# Tuning an antibody interface against ubiquitin

The target was ubiquitin from Halobacillus salinus.

Target sequence: MYIQVTVDLKHYNQDEIDLRLSDHTTISRLIDLAFQVQEVANKPRDGGWVKIANKRIVCNGSDTLESGGVTSGDRIEIL

Starting Fv, with each chain numbered sequentially: VH: EVQLQQSGTVLARPGTSVKMSCKASGYTFTSGHMHWVKQRPGQGLEWIGSILPSEGIANYKQKFKGKAKLTAVTSASTAYMEVNSLTNEDSAVYYCTRSEGGGILDYWGQGTLVTVSA VL: DIQMTQTTSSLSASLGDRVTIGCRASQDVRNYLNWYQQKPDGAVRLLIYYASNLQSGVPSRFSGSGSGTHFSLTISNLEQEDIGTYFCHQGYSTPRTFGSGTKLEIK

Structure prediction before any mutation:
């Protein structure tokens, strides 16, 4: 199932981006994609941690969007 | 050897849209990003946004969200930009320029002049 | 947004001169600072990337230095073909931003 999310890269000094992804996508893949899109100079922190800001949930890189409880309209902050 | 060939001059009326093209050659089109830059007459360079053709994902400076639309056709090695609801503020030269990473704009197209006249 | 400031808007020099063009960033951009030349006909090319690396095909009389928030482009032994406008540009964060440009004329 494809969902639309906002990815917040404020900790890496980038504007946020909107992505449409399968909910089978891993958090690790989402981070890699966001970094590729924004051509981020810094490497992401180990573990692939994100916060689902509007739900106050923390997920790591091995979770899928679905297993992390992510749905369309969620805001994902890359830690 | 890398070349970015942009479409020709556009004369447009206010309120219409323009779609311009940037044909890439001399490299693997899907290996990097295509950026778009605006330059108004007698002014400096302003970044509009970029597209990652391998994924079809575009990113925009906030003021251009909803104003510009970036697309790419990978089979034709061509990036496109559409600018809608044209006003005099949109009269500019628009450049496409390539990045292979790090936000470095290493090859530039010749520019497309858009003139919007009432 | 990171503002890029080039305080000198135009500069006049003689053939053979050494000229230096400055650029300041409103925030630390590390070494992710690039320089571009725009010829009078509008053609744009990359000169320097990552503050100090010379792009392939650019004459060695061009050099860049600096880091963090203060950067400079130096052109030694100025030639007629160096006429144009020079822009700094940060590739550190989005949105990408350019300096306002420094127009170089030869008297």
């Amino acid at each position: 199932m494809y969902i639309q999310v906002t990815v917040d890269l404020k900790h890496y000094n980038q504007d946020e981006i909107d992505l449409r992804l399968s909910d089978h996508t891993t958090i690790s893949r989402l981070i890699d994609l966001a970094f590729q899109v924004q051509e981020v100079a810094n490497k992401p922190r180990d573990g692939g941690w994100v916060k689902i800001a509007n739900k106050r949930i923390v997920c790591n890189g091995s979770d899928t969007l679905e297993s992390g409880g992510v749905t369309s309209g969620d805001r994902i902050e890359i830690l | 050897e890398v070349q970015l060939q942009q479409s020709g001059t556009v004369l447009a009326r206010p309120g219409t849209s323009v779609k311009m093209s940037c044909k890439a050659s001399g490299y693997t089109f899907t290996s990097g990003h295509m950026h778009w830059v605006k330059q108004r007459p007698g002014q400096g360079l302003e970044w509009i946004g970029s597209i990652l053709p391998s994924e079809g994902i575009a990113n925009y400076k906030q003021k251009f969200k909803g104003k510009a639309k970036l697309t790419a056709v990978t089979s034709a090695s061509t990036a496109y930009m559409e600018v809608n609801s044209l006003t005099n503020e949109d009269s500019a030269v628009y450049y496409c320029t390539r990045s292979e990473g790090g936000g470095i704009l290493d090859y530039w197209g010749q520019g497309t002049l858009v003139t919007v006249s009432a | 947004d990171i503002q890029m400031t080039q305080t000198t808007s135009s500069l006049s020099a003689s053939l053979g001169d050494r000229v230096t063009i400055g650029c300041r960033a409103s925030q630390d951009v590390r070494n992710y600072l690039n320089w571009y030349q725009q010829k009078p006909d509008g053609a744009v090319r990359l000169l320097i990337y990552y503050a100090s690396n010379l792009q392939s095909g650019v004459p060695s009389r061009f050099s860049g230095s600096g880091s963090g928030t203060h950067f400079s482009l130096t052109i030694s032994n100025l030639e007629q073909e160096d006429i144009g406008t020079y822009f700094c540009h940060q590739g550190y964060s989005t949105p990408r931003t350019f300096g306002s440009g420094t127009k170089l004329e030869i008297k």

All structures and effects on binding here were computed from modelled interfaces, not measured.

## The heavy-chain loops and CDR-L3

The first variant changed VH Ser50 to Gly, Leu52 to Phe, Asn59 to Ala and Gly101 to Ser, and predicted affinity decreased. Phe52 still lay against target Gln36 but no longer against Val37, while Ala59 gave up the asparagine's packing on target Ile17 and hydrogen bond to Gln38. These losses probably mattered, since positions 50 and 101 had only grazed the target. The starting design remained the parent, the best so far and the basis for further mutations.

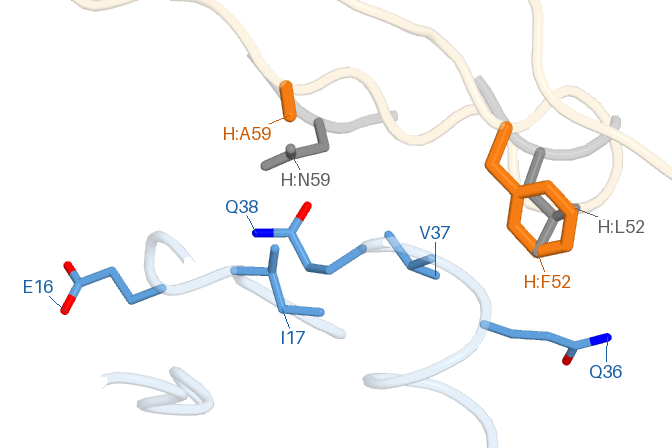
VH Leu52 to Phe and Asn59 to Ala near target Ile17, Gln36, Val37 and Gln38, with old side chains gray, new ones orange and target residues blue. Throughout, dashed lines are the polar contacts of just the one model drawn; some don't hold up in repeat predictions, and the text doesn't count them.

Mutating VH Gly103 to Ile and VL Arg96 to Gln was expected to hurt badly. In the parent, the glycine's backbone hydrogen-bonded to target Glu39, and the arginine to the backbone of target Gln38. With both replaced, the complex could not be modelled reliably.

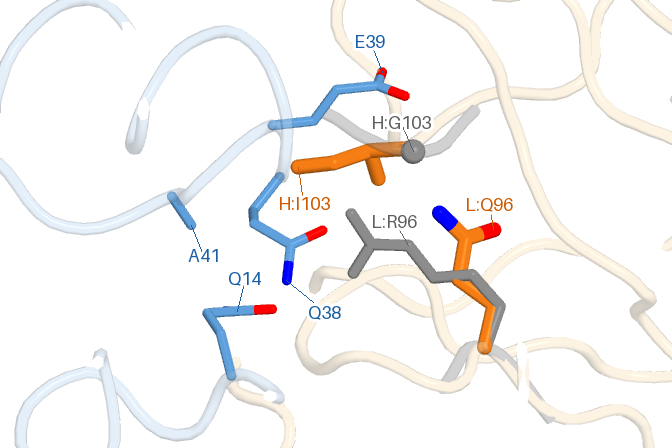
VH Gly103 to Ile and VL Arg96 to Gln, overlaid on the parent's pose near target Gln38 and Glu39.

With VH His35 to Leu and VL Ser93 to Tyr, the Fv was predicted to bind worse. Tyr93 rested on target Asn13 as serine had, but leucine could not replace the histidine's hydrogen bond to target Glu39, and VH Gly103 lost its bond there too. A greasy side chain probably suited that carboxylate poorly.

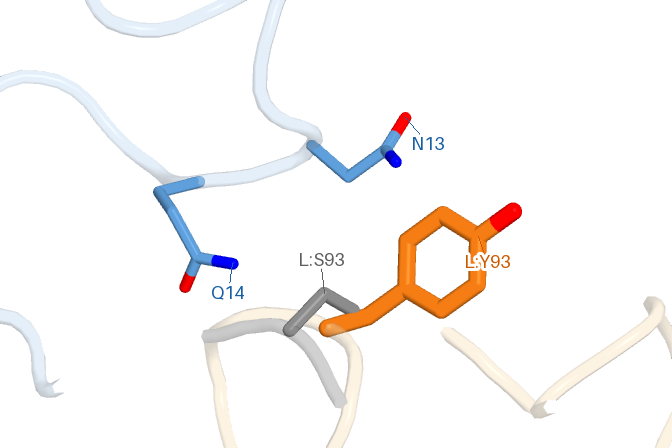
VL Ser93 to Tyr beside target Asn13 and Gln14.

Pairing VH Gly103 to Ile with VL Thr94 to Ser was expected to reduce affinity. Ile103 pressed against target Glu39 without the glycine's backbone hydrogen bond. Ser94 remained bonded to target Gln14 and Asp15 but let go of Gln38.

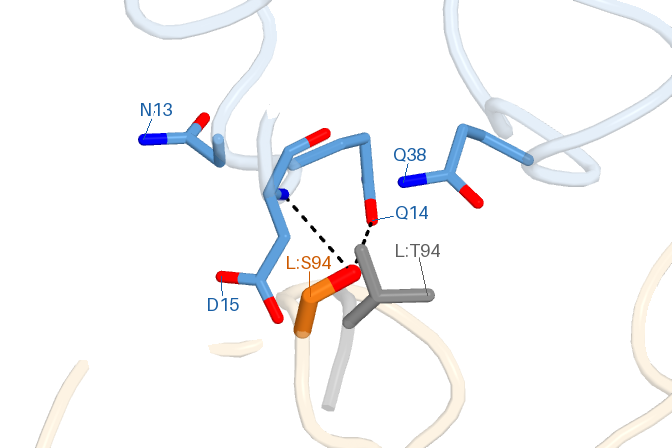
VL Thr94 to Ser among target Asn13, Gln14, Asp15 and Gln38.

VH Ile57 to Val together with VH Gly103 to Glu was predicted to diminish binding sharply, and no dependable pose emerged. Ile57 had covered a hydrophobic patch of target Leu19, Leu33 and Val37. Valine offered less reach, and Glu103 may have been repelled by target Glu39.

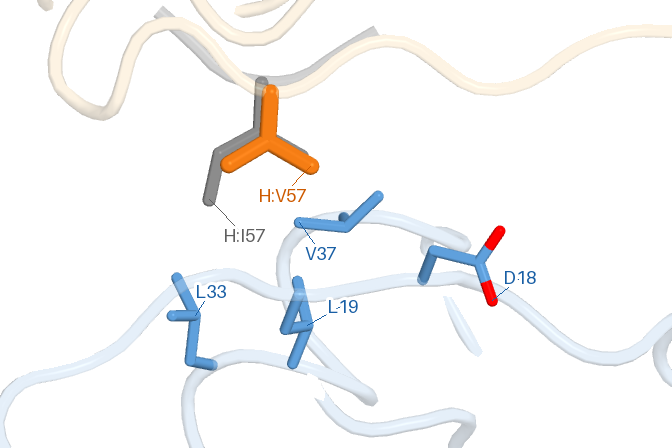
VH Ile57 to Val near target Leu19, Leu33 and Val37.

Combining VH Gly102 to Lys with VL Thr94 to Ser left predicted affinity about unchanged, and the parent was kept. The lysine only brushed target Glu39, Val40 and Ala41, forming no salt bridge. Ser94 again held target Gln14 and released Gln38. Its tolerance here suggested that Ile103 had been the costlier half of the earlier pair.

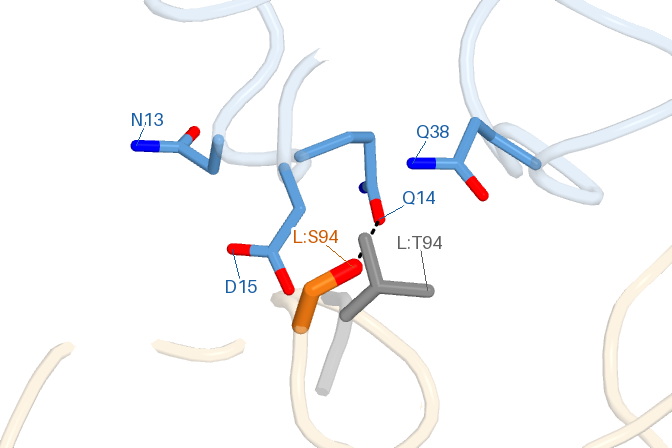
VL Thr94 to Ser with target Asn13, Gln14, Asp15 and Gln38.

The next variant carried VH Ser50 to Pro and Glu55 to Val, plus VL Thr94 to Val and Arg96 to Gln. Predicted affinity fell steeply, and the binding mode became uncertain. Val55 could not keep the glutamate's salt bridge to target Arg29, and Val94 lacked the hydroxyl that had served target Gln14, Asp15 and Gln38. No single mutation could be blamed.

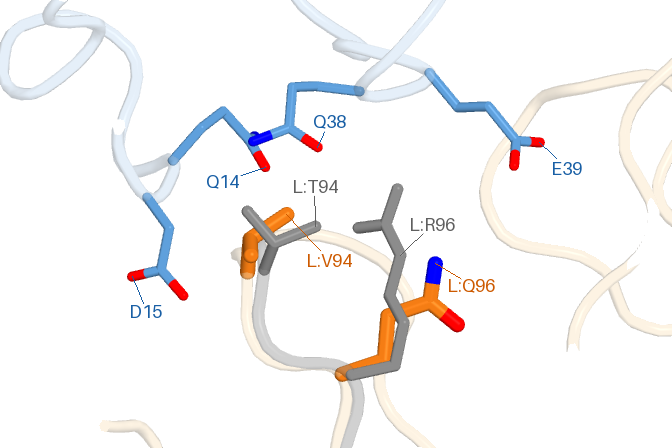
VL Thr94 to Val and Arg96 to Gln, overlaid on the parent's pose near target Gln14, Asp15 and Gln38.

## Around target Glu39

Changing VH His35 to Lys, Leu52 to Thr, Ser99 to Lys and Gly101 to Ser was expected to hurt greatly. His35 and Ser99 had both hydrogen-bonded to target Glu39, and Leu52 had lain against target Gln36 and Val37. Lysines might seem natural partners for a glutamate, yet no credible complex resulted, perhaps because they were too long.

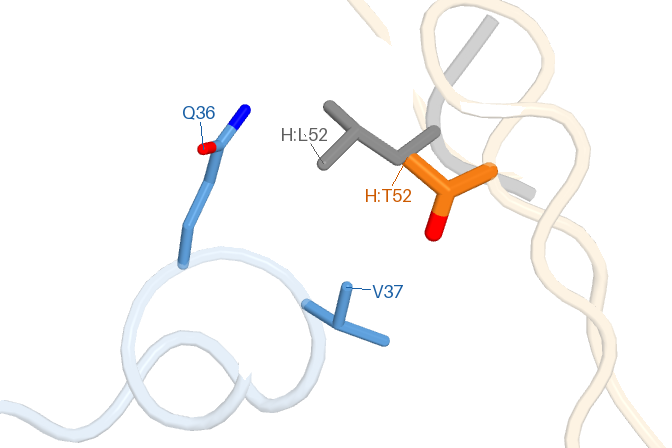
VH Leu52 to Thr beside target Gln36 and Val37.

A variant with VH Ser99 to Asn and VL Tyr92 to Asn was predicted to bind far worse and could not be placed reliably. Tyr92 had both packed against and hydrogen-bonded to target Asn13. Asparagine lacked that broad ring, and at VH position 99 it may have been too bulky to mimic serine's bond to target Glu39.

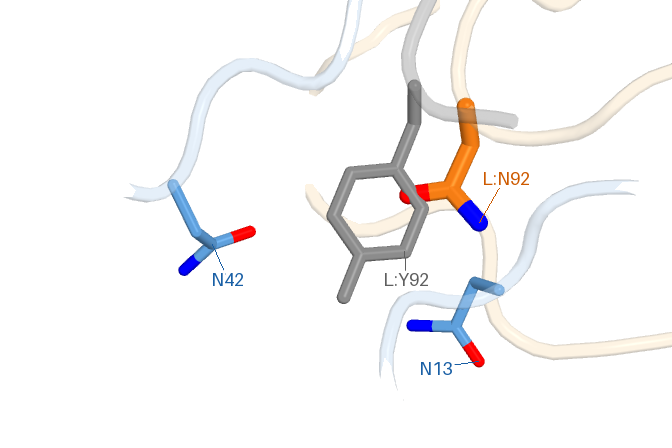
VL Tyr92 to Asn near target Asn13 and Asn42.

Predicted affinity dropped heavily with VH His35 to Lys and Ser99 to Arg. Two partners of target Glu39 had again become long cations, and again the pose was unresolved. Fit appeared to matter more here than opposite charge.

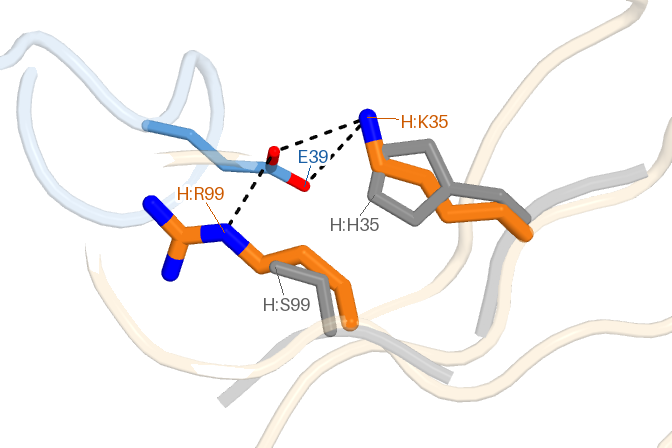
VH Ser99 to Arg and His35 to Lys around target Glu39.

VH His33 to Ser with VH Gly103 to Ile was expected to reduce affinity severely, leaving no trustworthy pose. His33 had bonded to the backbone of target Gln36 and leaned on Glu39. Serine may have been too short for either role, compounding the change at Gly103.

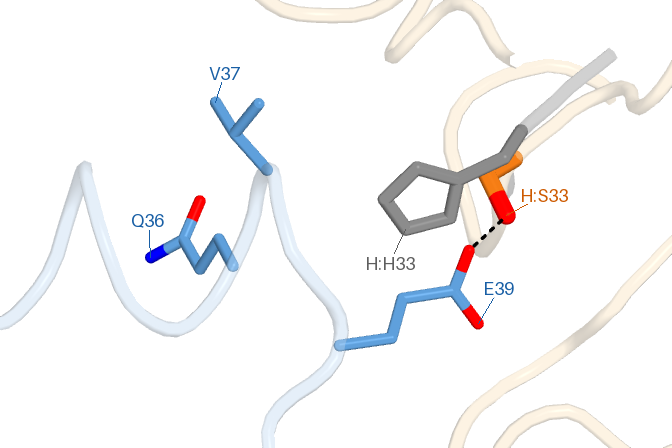
VH His33 to Ser near target Gln36, Val37 and Glu39.

## CDR-H3 and the light chain

Mutating VH Gly102 to Leu and VL Tyr32 to Leu was predicted to boost binding. Where glycine had hardly met the target, Leu102 packed against target Ala41 and made a backbone hydrogen bond to Glu39. VL Leu32 largely withdrew from Ala41, so the heavy chain seemed to take over that small nonpolar surface. This variant became the parent.

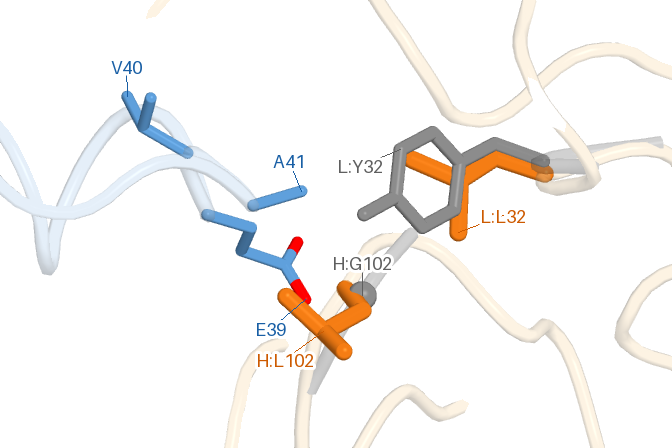
VH Gly102 to Leu and VL Tyr32 to Leu near target Glu39, Val40 and Ala41.

VH Leu102 to Lys, joined by VL Arg30 to Ser, Thr94 to Tyr and Arg96 to Asn, was expected to hurt. Lys102 lost the leucine's contacts, Ser30 dropped a hydrogen bond to target Asn42, and Asn96 no longer reached the backbone of target Gln38. Tyr94 gained a bond to target Glu39 but gave up those to Asp15 and Gln38, apparently too little compensation.

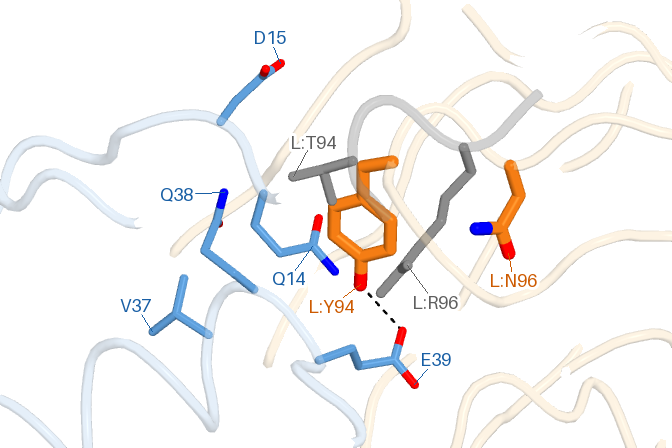
VL Thr94 to Tyr and Arg96 to Asn near target Gln14, Asp15, Gln38 and Glu39.

With VH Ser99 to Phe, Gly101 to Pro and Gly103 to Asn, plus VL Arg96 to Lys, predicted affinity decreased drastically. No reliable structure was obtained. Phenylalanine had no hydroxyl for target Glu39, and replacing the glycines may have distorted CDR-H3. Lys96 kept the charge but not arginine's spread of hydrogen-bond donors.

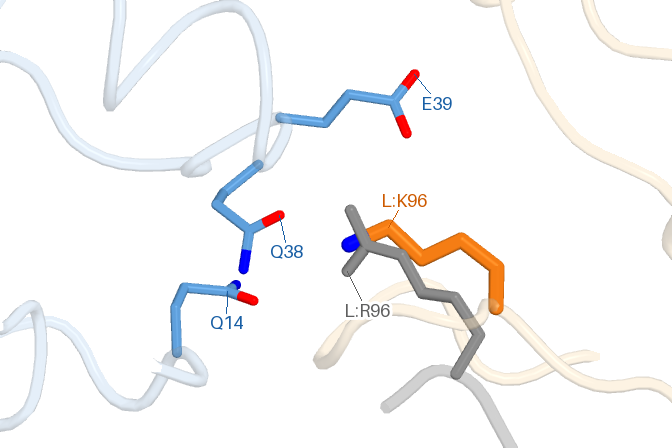
VL Arg96 to Lys near target Gln14, Gln38 and Glu39.

## CDR-H1, CDR-H2 and their neighbors

VH Met34 to Val and Asn59 to Tyr were together expected to enhance affinity. Tyr59 traded the asparagine's hydrogen bond to target Gln38 for one to Asp15, and spread its ring over Asp15, Ile17 and Gln38. VL Arg96 also gained a bond to the backbone of target Glu39. Position 34 made no lasting target contact, so tyrosine was the likelier contributor. Both mutations were carried forward.

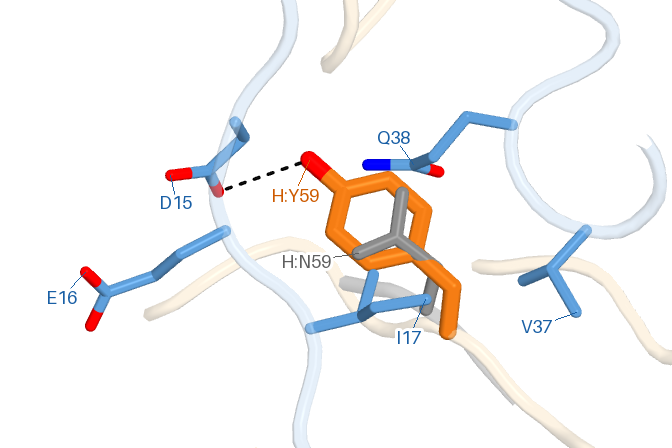
VH Asn59 to Tyr beside target Asp15, Ile17 and Gln38.

Predicted affinity increased with VH Phe29 to Ser, His33 to Asn and Glu100 to Asp, plus VL Arg30 to Gly. Asn33 kept the histidine's contacts, added a hydrogen bond to the backbone of target Val37, and used its own backbone to bond to target Glu39. Its compact amide plausibly fitted this helix end well, although VH Leu102 slipped off target Ala41. The other mutated positions had no persistent target contacts before or after, and all four mutations entered the new parent.

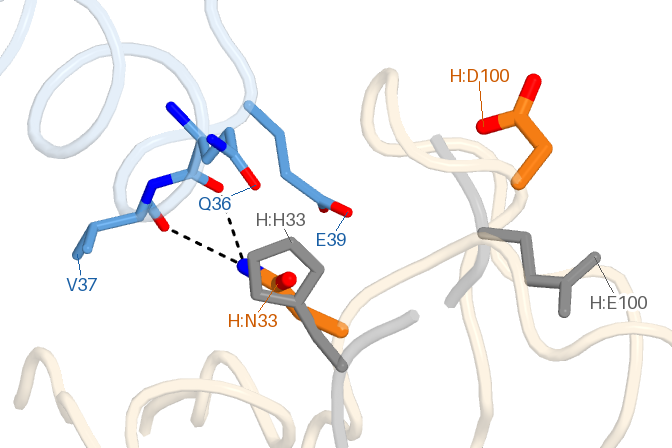
VH His33 to Asn and Glu100 to Asp near target Gln36, Val37 and Glu39.

The combination of VH Ser99 to Thr and VL Arg96 to Pro was predicted to bind much worse. Thr99 kept a hydroxyl yet scarcely reached target Glu39, possibly hindered by its extra methyl group. Proline could not supply the arginine's hydrogen bonds to the backbone of target Gln38 and Glu39.

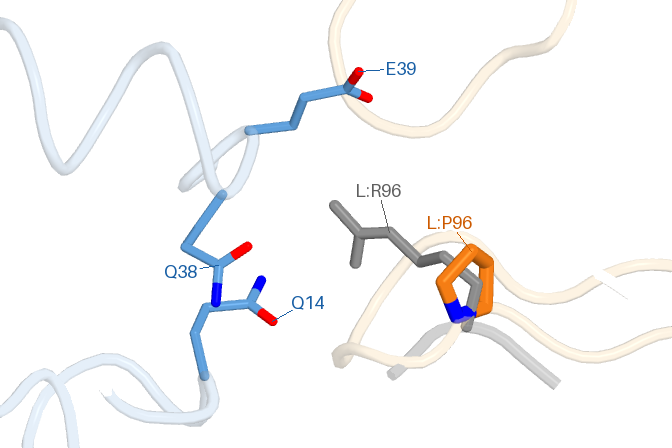
VL Arg96 to Pro near target Gln14, Gln38 and Glu39.

Changing VH Tyr59 to Val, Gly101 to Val and Leu102 to Gln, along with VL Ser93 to Asn, was predicted to diminish binding greatly. Val59 touched target Ile17 and Val37 but abandoned Asp15 and Gln38. Val101 and Gln102 lost even glancing contact, Asn93 loosened from target Asn13, and VL Thr94 lost part of its hold. A new salt bridge from VL Arg96 to target Glu39 apparently could not offset this.

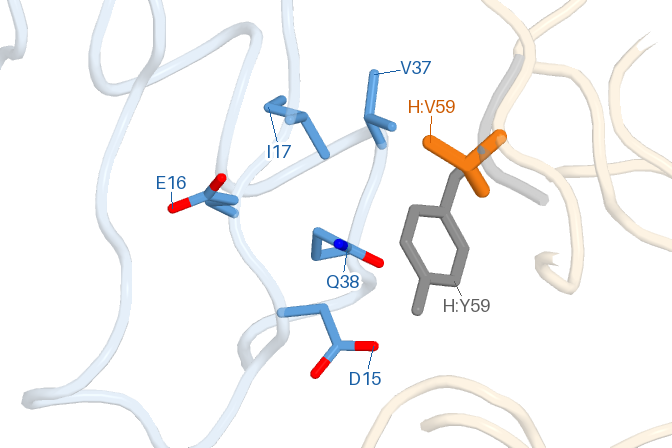
VH Tyr59 to Val near target Asp15, Ile17, Val37 and Gln38.

## What the target wants from a binder

The best design carried VH Ser29, Asn33, Val34, Tyr59, Asp100 and Leu102, with VL Gly30 and Leu32. It had a confidently modelled interface and was predicted to bind far better than the starting Fv.

Best design: VH: EVQLQQSGTVLARPGTSVKMSCKASGYTSTSGNVHWVKQRPGQGLEWIGSILPSEGIAYYKQKFKGKAKLTAVTSASTAYMEVNSLTNEDSAVYYCTRSDGLGILDYWGQGTLVTVSA VL: DIQMTQTTSSLSASLGDRVTIGCRASQDVGNLLNWYQQKPDGAVRLLIYYASNLQSGVPSRFSGSGSGTHFSLTISNLEQEDIGTYFCHQGYSTPRTFGSGTKLEIK

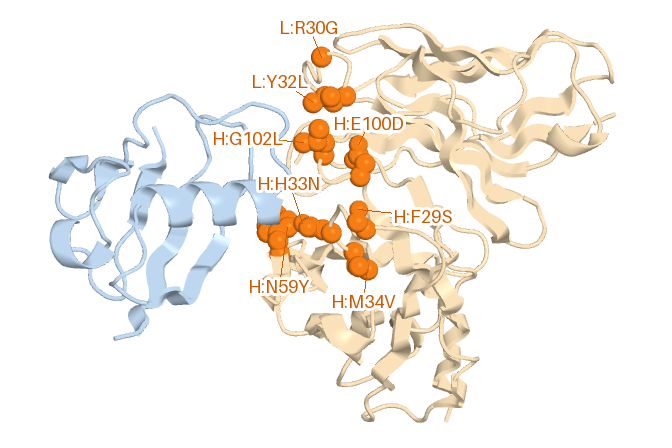
The whole final complex, with the target pale blue, the Fv pale orange and side chains that differ from the start as orange spheres.

The predictions favored compact hydrogen-bonding partners around target Glu39: VH Asn33, His35, Ser99 and the backbone of Gly103. They also favored VL Arg96 against the backbone of target Gln38 and Glu39. For the target loop from Asn13 to Asp15, they preferred VL Tyr92 and a small hydroxyl side chain at VL position 94.

In CDR-H2, the favored arrangement put aliphatic Leu52 and Ile57 over target Val37 and its neighbors, Glu55 opposite target Arg29, and Tyr59 across target Asp15, Ile17 and Gln38. Leucine was favored at VH position 102, though its contacts varied.

Mutations always came in groups, so individual roles remained inferences. Even so, the predictions argued against crowding target Glu39 with long cations or bulky hydrophobic groups, and every variant that replaced VH His35, Ser99, Gly103 or VL Arg96 was expected to bind worse.